Mutating a minibinder against a TlpA family disulfide reductase

The target is a TlpA family protein disulfide reductase from an unclassified Elusimicrobiota bacterium, and the sequence used may be one domain of the protein.

Target sequence: MKKARGFLAARWRTLAGVSVVLAGGYWMGVWLGPHPQDFSEAPSVAADFALPDLSGKTVRLSDFKGRVVLVDFWATWCGPCLEELPDLKALYSKYKDLGFTIVGISMDDDGKEVVSPFVKENQVPYPILLAGLEPVEGFPVRGLPTAYLIDRRGFIVKKYFGFKFLEQLDKDVSALLSPGAKL

Starting minibinder, 72 residues: MLKPGMTVSFYKSNDGDKIFIIFQDGDNIFAFIVKRGQDPVPYYGDLDELYENSVEITKEESKELYKELQKQ

In silico complex, binder last:
């Protein structure tokens, strides 16, 4: 059965909007669309965000100083984010007592009203903060999921754009937790 | 864990060297590509060509292929 071909036919009509963009603002071949950062960028100091958690308490990135931190931008409506959740919970469980944490930053515009019941129902074990639709300075988010890996010194050492496999996350986190990784 | 109306599917390129990950929420499609030795990144290429040159695989098959693609 050729499910992919039938699926593509229906989706071709939906992509008409993309053609309009190319014909309108960018139809002369000028591409100003999302340009992912150079993945070989040198590490940079992470900005110290301050965001409310689900209880309304202000939490700062600097509250986690000395730990490896995965800052994960997500939303309850983001399919790829939800697909990753079991793997993120496993990663957290494996490393939480070894100097690692995850800080989930929700981009849901309804904030606490939508995010609190989701976190409870899905038993999310790591800190969840609320950004809503507001940009978080120093952490550009052009799509979800987006994540930033921060070493013990507070440097952003890796950025993840889109879906992530647990095996890669595990490799990256374990490398930063090794005795040779100094603050 | 699933949001109603959202789907995810995984594809292996015919040469076995790439994984495609397709997320669909109604009419919205988010596609990602994994090349050998690389993390998933957004895919902005032609979806018709993607489907013509790949086969759907299970999530478990994609995890095994990902491990294989990262071995170099």
């Amino acid at each position: 059965m050729k499910k992919a071909r039938g699926f593509l036919a229906a989706r071709w009509r939906t992509l008409a909007g993309v053609s309009v963009v190319l014909a309108g603002g960018y139809w002369m071949g000028v591409w100003l669309g999302p340009h992912p950062q150079d993945f070989s960028e040198a590490p940079s100091v992470a900005a110290d965000f301050a965001l409310p958690d689900l209880s309304g308490k202000t939490v700062r990135l600097s509250d986690f100083k000395g730990r490896v931190v995965l800052v994960d931008f997500w939303a309850t409506w983001c399919g790829p984010c939800l697909e990753e959740l079991p793997d993120l919970k496993a990663l957290y469980s494996k490393y939480k007592d070894l100097g690692f944490t995850i800080v989930g930053i929700s981009m849901d515009d309804d904030g606490k009203e939508v995010v609190s019941p989701f976190v409870k129902e899905n038993q999310v074990p790591y800190p969840i903060l609320l950004a809503g639709l507001e940009p978080v300075e120093g952490f550009p988010v052009r799509g979800l999921p987006t994540a930033y890996l921060i070493d013990r010194r507070g440097f952003i050492v890796k950025k993840y754009f889109g879906f992530k496999f647990l095996e890669q996350l595990d490799k990256d986190v374990s490398a930063l937790l090794s005795p040779g990784a100094k603050l | 864990m699933l949001k109603p109306g959202m789907t995810v599917s995984f594809y292996k390129s015919n040469d076995g060297d790439k994984i495609f990950i397709i997320f669909q929420d109604g009419d919205n499609i988010f596609a990602f590509i994994v090349k050998r030795g690389q993390d998933p990144v957004p895919y902005y290429g032609d979806l018709d060509e993607l489907y013509e040159n790949s086969v759907e695989i299970t999530k478990e098959e994609s995890k095994e292929l990902y491990k294989e693609l990262q071995k170099q």

The site on the target includes a loop and helix running from Thr76 to Asp87, a loop residue, Leu144, and a stretch from Lys158 to Gln168 that passes from strand to loop to helix. All structures and binding effects here come from computation, and none has been measured. Each mutant of the binder is compared with the parent sequence, meaning the best design up to that point.

The starting binder cannot be placed reliably on the target, so its residues have no known partners. What happens with Q24E, in its second strand, and V41E, in a loop?

Prediction: The mutant ranks about level with the parent sequence. With both acidic side chains added, it still has no settled position.

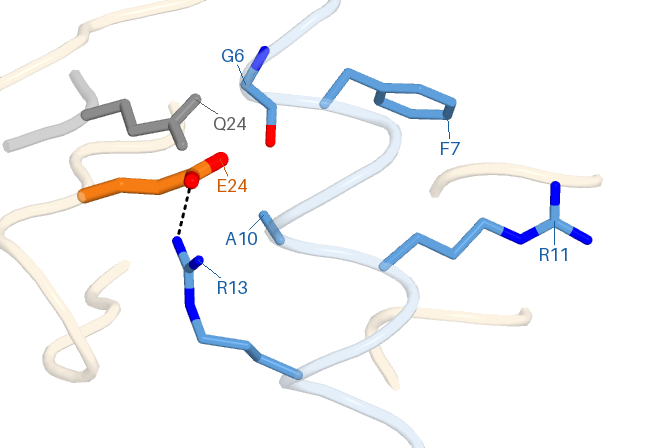
Q24E is shown with target residues Phe7, Arg11 and Arg13, with the old side chain in gray, the new one in orange and the target's residues in blue. Each close-up shows one of several predicted models, with close polar atoms joined by dashes; some don't hold up in repeat predictions, and the text doesn't count them.

Binder Lys3 lies in a loop and Tyr51 in the first helix, neither with a known contact. How does the pair K3Q and Y51L fare?

Prediction: Predicted binding is essentially unchanged. Removing a positive charge and an aromatic ring leaves the placement uncertain.

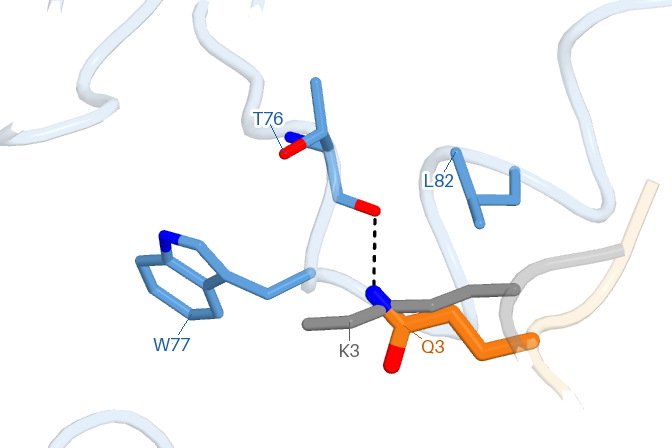
K3Q is shown with target residues Thr76, Trp77 and Leu82.

What if Q24M and D48L make two polar binder positions hydrophobic, in the second strand and first helix, where no partners are established?

Prediction: The pair is predicted to be tolerated, without benefit. No dependable binding mode emerges.

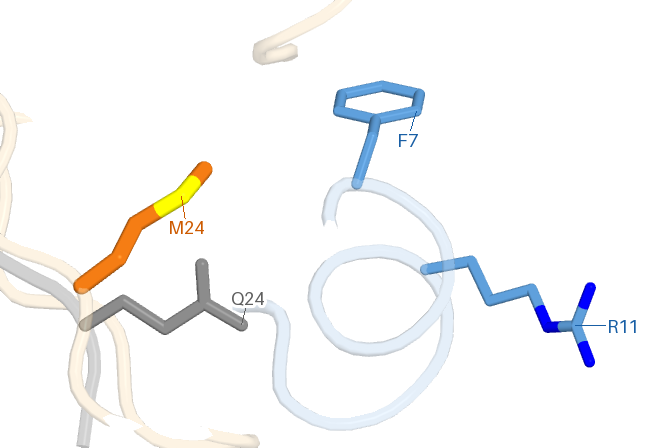
Q24M is shown with target residues Phe7 and Arg11.

Q70N shortens an amide side chain in the binder's second helix, also without a defined partner. Does it matter?

Prediction: The ranking hardly moves, and the binder's position remains unresolved.

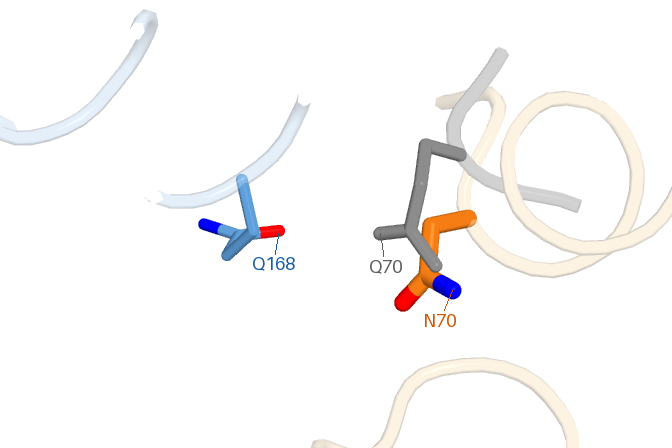
Q70N is shown with target residue Gln168.

Binder Asp25, in the second strand, has no assigned contact. What does exchanging its charge for a hydrophobic group, D25L, do?

Prediction: The mutant performs much like the parent sequence in silico and is still not reliably docked.

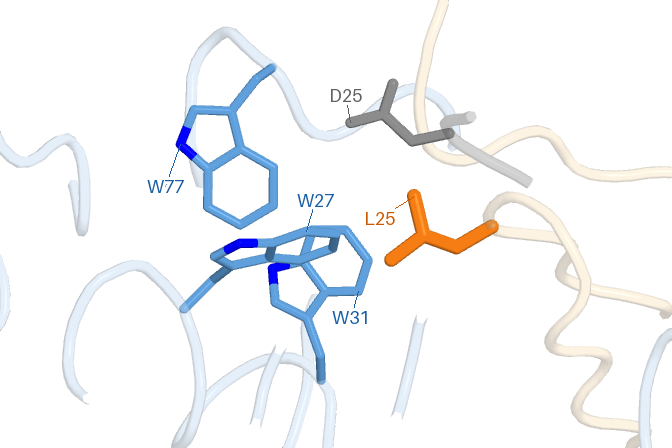
D25L is shown with target residues Trp27, Trp31 and Trp77.

Binder Tyr66 sits in the second helix, its partners unknown. How does Y66E compare?

Prediction: It ranks lower. Neither version has a trustworthy placement, so contacts cannot explain the drop, though the large aromatic ring may be useful here.

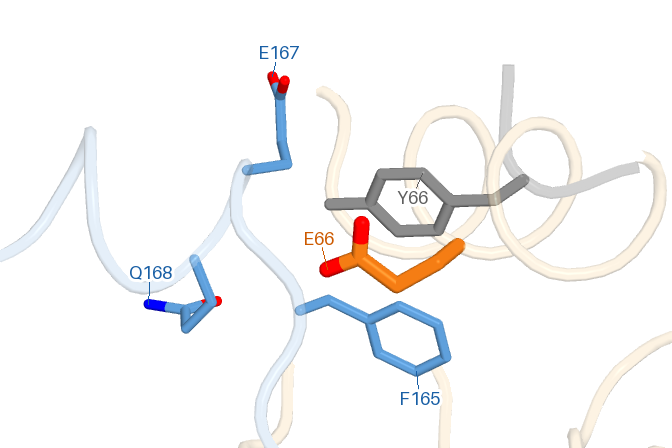
Y66E is shown with target residues Phe165, Glu167 and Gln168.

What about Y66V together with D48E, one in each helix of the still unplaced binder?

Prediction: This mutant underperforms in silico and also lacks a clear binding mode. Losing Tyr66 is a plausible cause, given Y66E, but the two mutations cannot be separated.

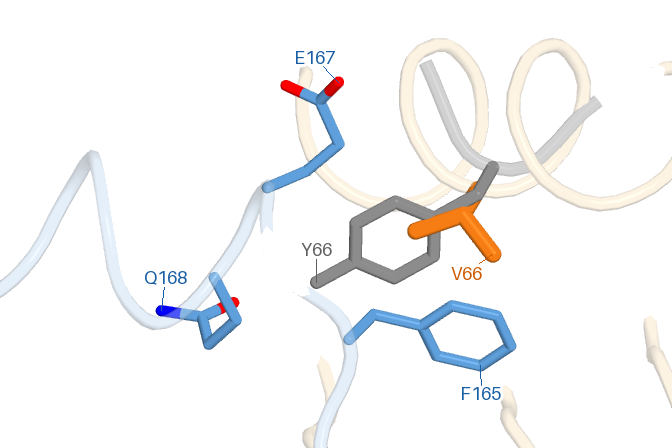
Y66V is shown with target residues Phe165, Glu167 and Gln168.

Binder Met6, in the first strand, has no established contact. What follows from M6Q?

Prediction: Predicted binding is improved, and the mutant becomes the parent sequence. The binder now has a defined position, with Gln6 hydrogen bonding to the backbone of target Trp77. Glutamine has about the reach of methionine but ends in an amide, which probably helps fix the binder against this loop.

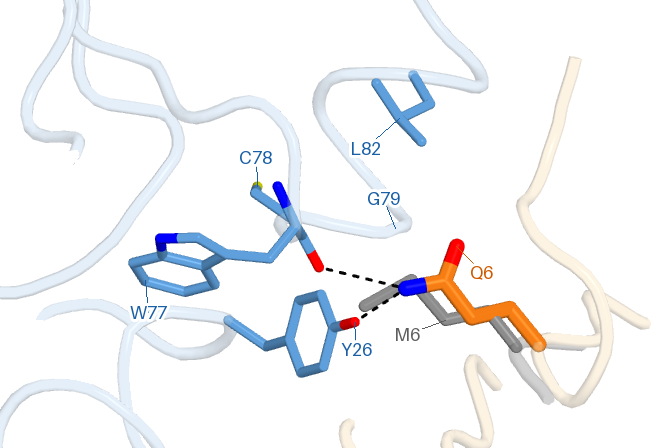
M6Q is shown with target residues Trp77, Cys78, Gly79 and Leu82.

Binder Phe30, in the third strand, makes no lasting contact with the target. What is the effect of F30Q?

Prediction: The mutant is predicted to bind far more tightly, and F30Q is carried forward. The binder shifts, and Gln30 rests against target Pro80 while hydrogen bonding to the backbone of Leu144. The likely advantage is that a slim, flexible amide can satisfy an exposed backbone group, which a phenyl ring cannot.

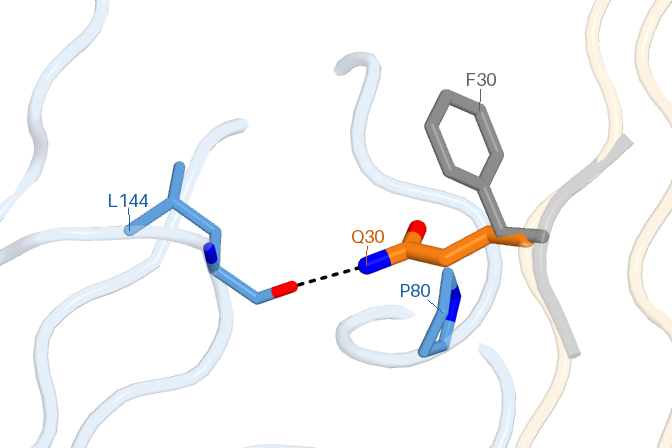
F30Q is shown with target residues Pro80 and Leu144, with the old binder superimposed on the new pose.

Binder Phe10, in the first strand, only grazes target Glu83, and binder Lys63, in the second helix, only grazes target Phe165. How do F10W and K63E perform together?

Prediction: They outperform the parent sequence in silico, and both are kept. The binder moves again. Trp10 lies against target Glu83, Phe163 and Phe165, while Glu63 contacts Phe165 but comes close to the like charge of target Asp87. The larger indole plausibly covers the aromatic patch better, and the acid may carry a cost, but neither mutation is tested alone.

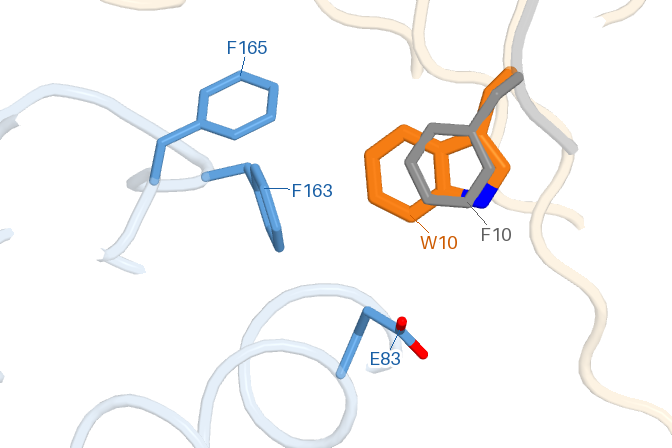
F10W is shown with target residues Glu83, Phe163 and Phe165.

Binder Gln30 engages target Pro80 and Leu144, and binder Asp39, in a loop, forms a salt bridge with target Lys158. What happens with Q30Y and D39W?

Prediction: The pair is predicted to be severely damaging. The binder can no longer be placed with confidence. Tyrosine may be a poor fit where the amide was, and tryptophan cannot form the salt bridge, so either or both could be responsible.

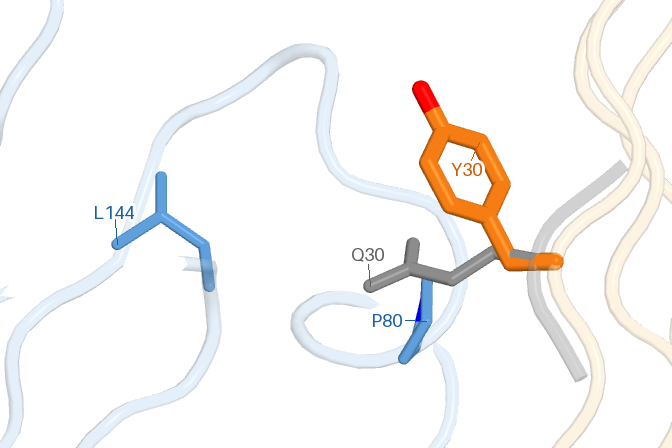
Q30Y is shown with target residues Pro80 and Leu144, with the mutant superimposed on the earlier design's pose.

In the parent sequence, Tyr66 lies across target Phe165, Glu167 and Gln168 and hydrogen bonds to Gln168. How does Y66T fare?

Prediction: Predicted binding is sharply reduced. Thr66 reaches only Phe165. Binder Val34 gains contact with Phe165, while binder Glu63 leaves both Phe165 and Asp87. Threonine keeps a hydroxyl but seems too short to span this surface. The lower ranks with glutamate and valine also fit a need for the long aromatic side chain.

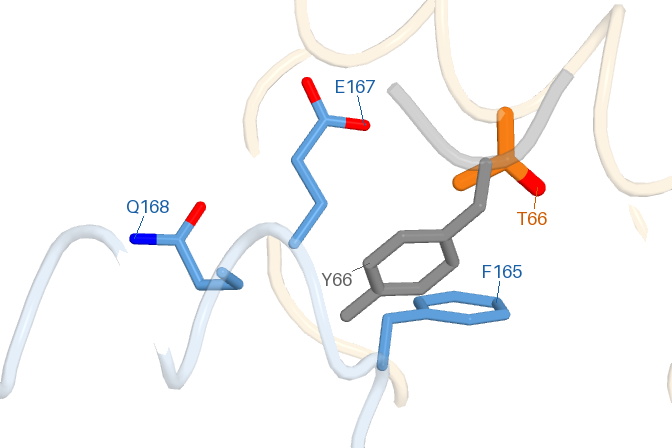
Y66T is shown with target residues Phe165, Glu167 and Gln168.

Binder Asp17 sits in a loop with no persistent target contact. What does D17N do?

Prediction: Predicted binding is about the same. Asn17 also stays clear of the target, which probably explains why the charge matters little.

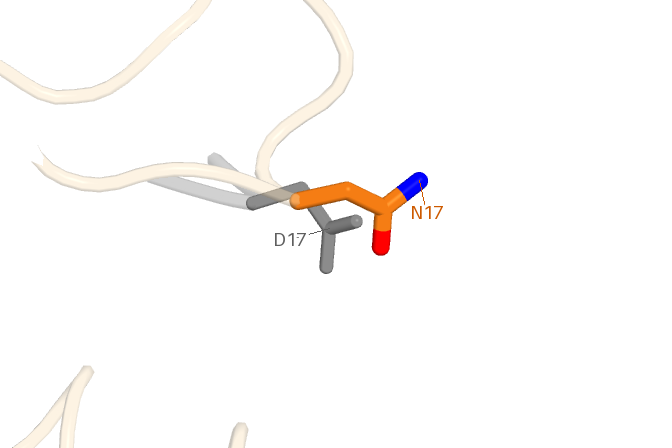
D17N is shown, with no target residue close enough to draw.

Binder Leu50, in the first helix, has no regular partner on the target. What comes of trimming it with L50A?

Prediction: The mutation is predicted to be tolerated, with no real gain. Ala50 has no partner either. The binder shifts, and target Gln168 hydrogen bonds to binder Asp39 instead of Tyr66, apparently an even trade.

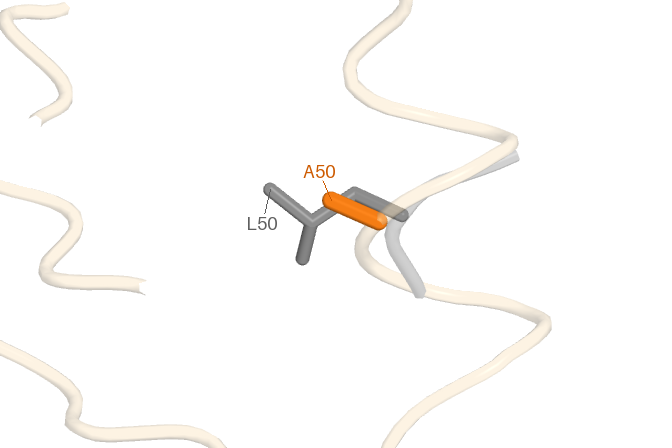
L50A is shown with the old binder superimposed on the new pose and no target residue close enough to draw.

Binder Phe32, in the third strand, nestles against target Pro80, Gly162 and Phe163, and binder Asp39 pairs with target Lys158. What is the result of F32Y with D39W?

Prediction: The mutant is predicted to bind much more weakly. In a shifted pose, Tyr32 keeps Gly162 and Phe163 and hydrogen bonds to the Phe163 backbone, but loses Pro80. Trp39 leans on target Lys158 and Gln168, with no salt bridge. Binder Gln30 loses its bond to Leu144, and binder Lys3 moves from target Leu82 to Thr76. The new contacts seemingly fail to repay these losses. D39W is suspect, since both mutants carrying it fall steeply, but it is never isolated.

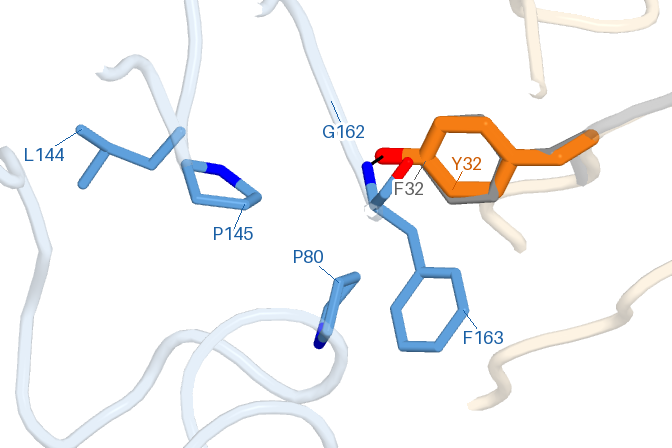
F32Y is shown with target residues Pro80, Leu144, Gly162 and Phe163, with the old binder superimposed on the new pose.

Binder Tyr51, in the first helix, does not consistently touch the target. How does Y51K compare?

Prediction: It ranks alongside the parent sequence, probably because Lys51 also lies outside the interface. The hydrogen bond to target Gln168 again passes from binder Tyr66 to Asp39.

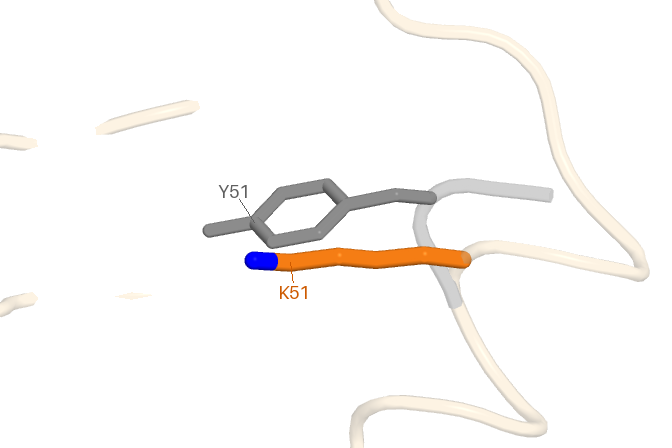
Y51K is shown, with no target residue close enough to draw.

The best design overall carries M6Q, F10W, F30Q and K63E. It ranks far higher than the starting binder and has a confidently predicted interface.

Final sequence: MLKPGQTVSWYKSNDGDKIFIIFQDGDNIQAFIVKRGQDPVPYYGDLDELYENSVEITKEESEELYKELQKQ

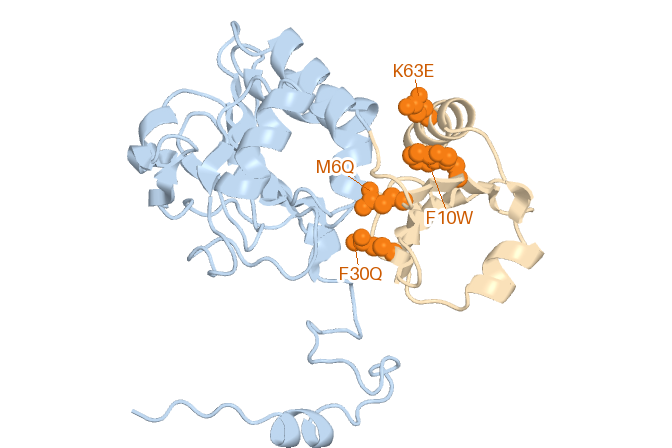
The whole final complex is shown with the target in pale blue, the binder in pale orange and side chains that differ from the start as orange spheres.

For this target, the predictions favor hydrophobic cover over Pro80, Phe163 and Phe165, supplied by the binder's Trp10, Ile21, Phe23, Phe32 and Pro40. They favor glutamine at binder positions 6 and 30, where amides reach the backbone of target Trp77 and Leu144. Binder position 66 does best with tyrosine, spanning target Phe165, Glu167 and Gln168. The modelled interface also pairs opposite charges, binder Asp39 with target Lys158 and binder Lys59 with target Glu83.

The predictions argue against smaller side chains at binder position 66, and against combining tryptophan at 39 with tyrosine at 30 or 32. Binder Glu63 is retained, but its closeness to target Asp87 is not a feature to copy without a separate test. The mutations tried at binder positions 17, 50 and 51, away from the interface, make little predicted difference.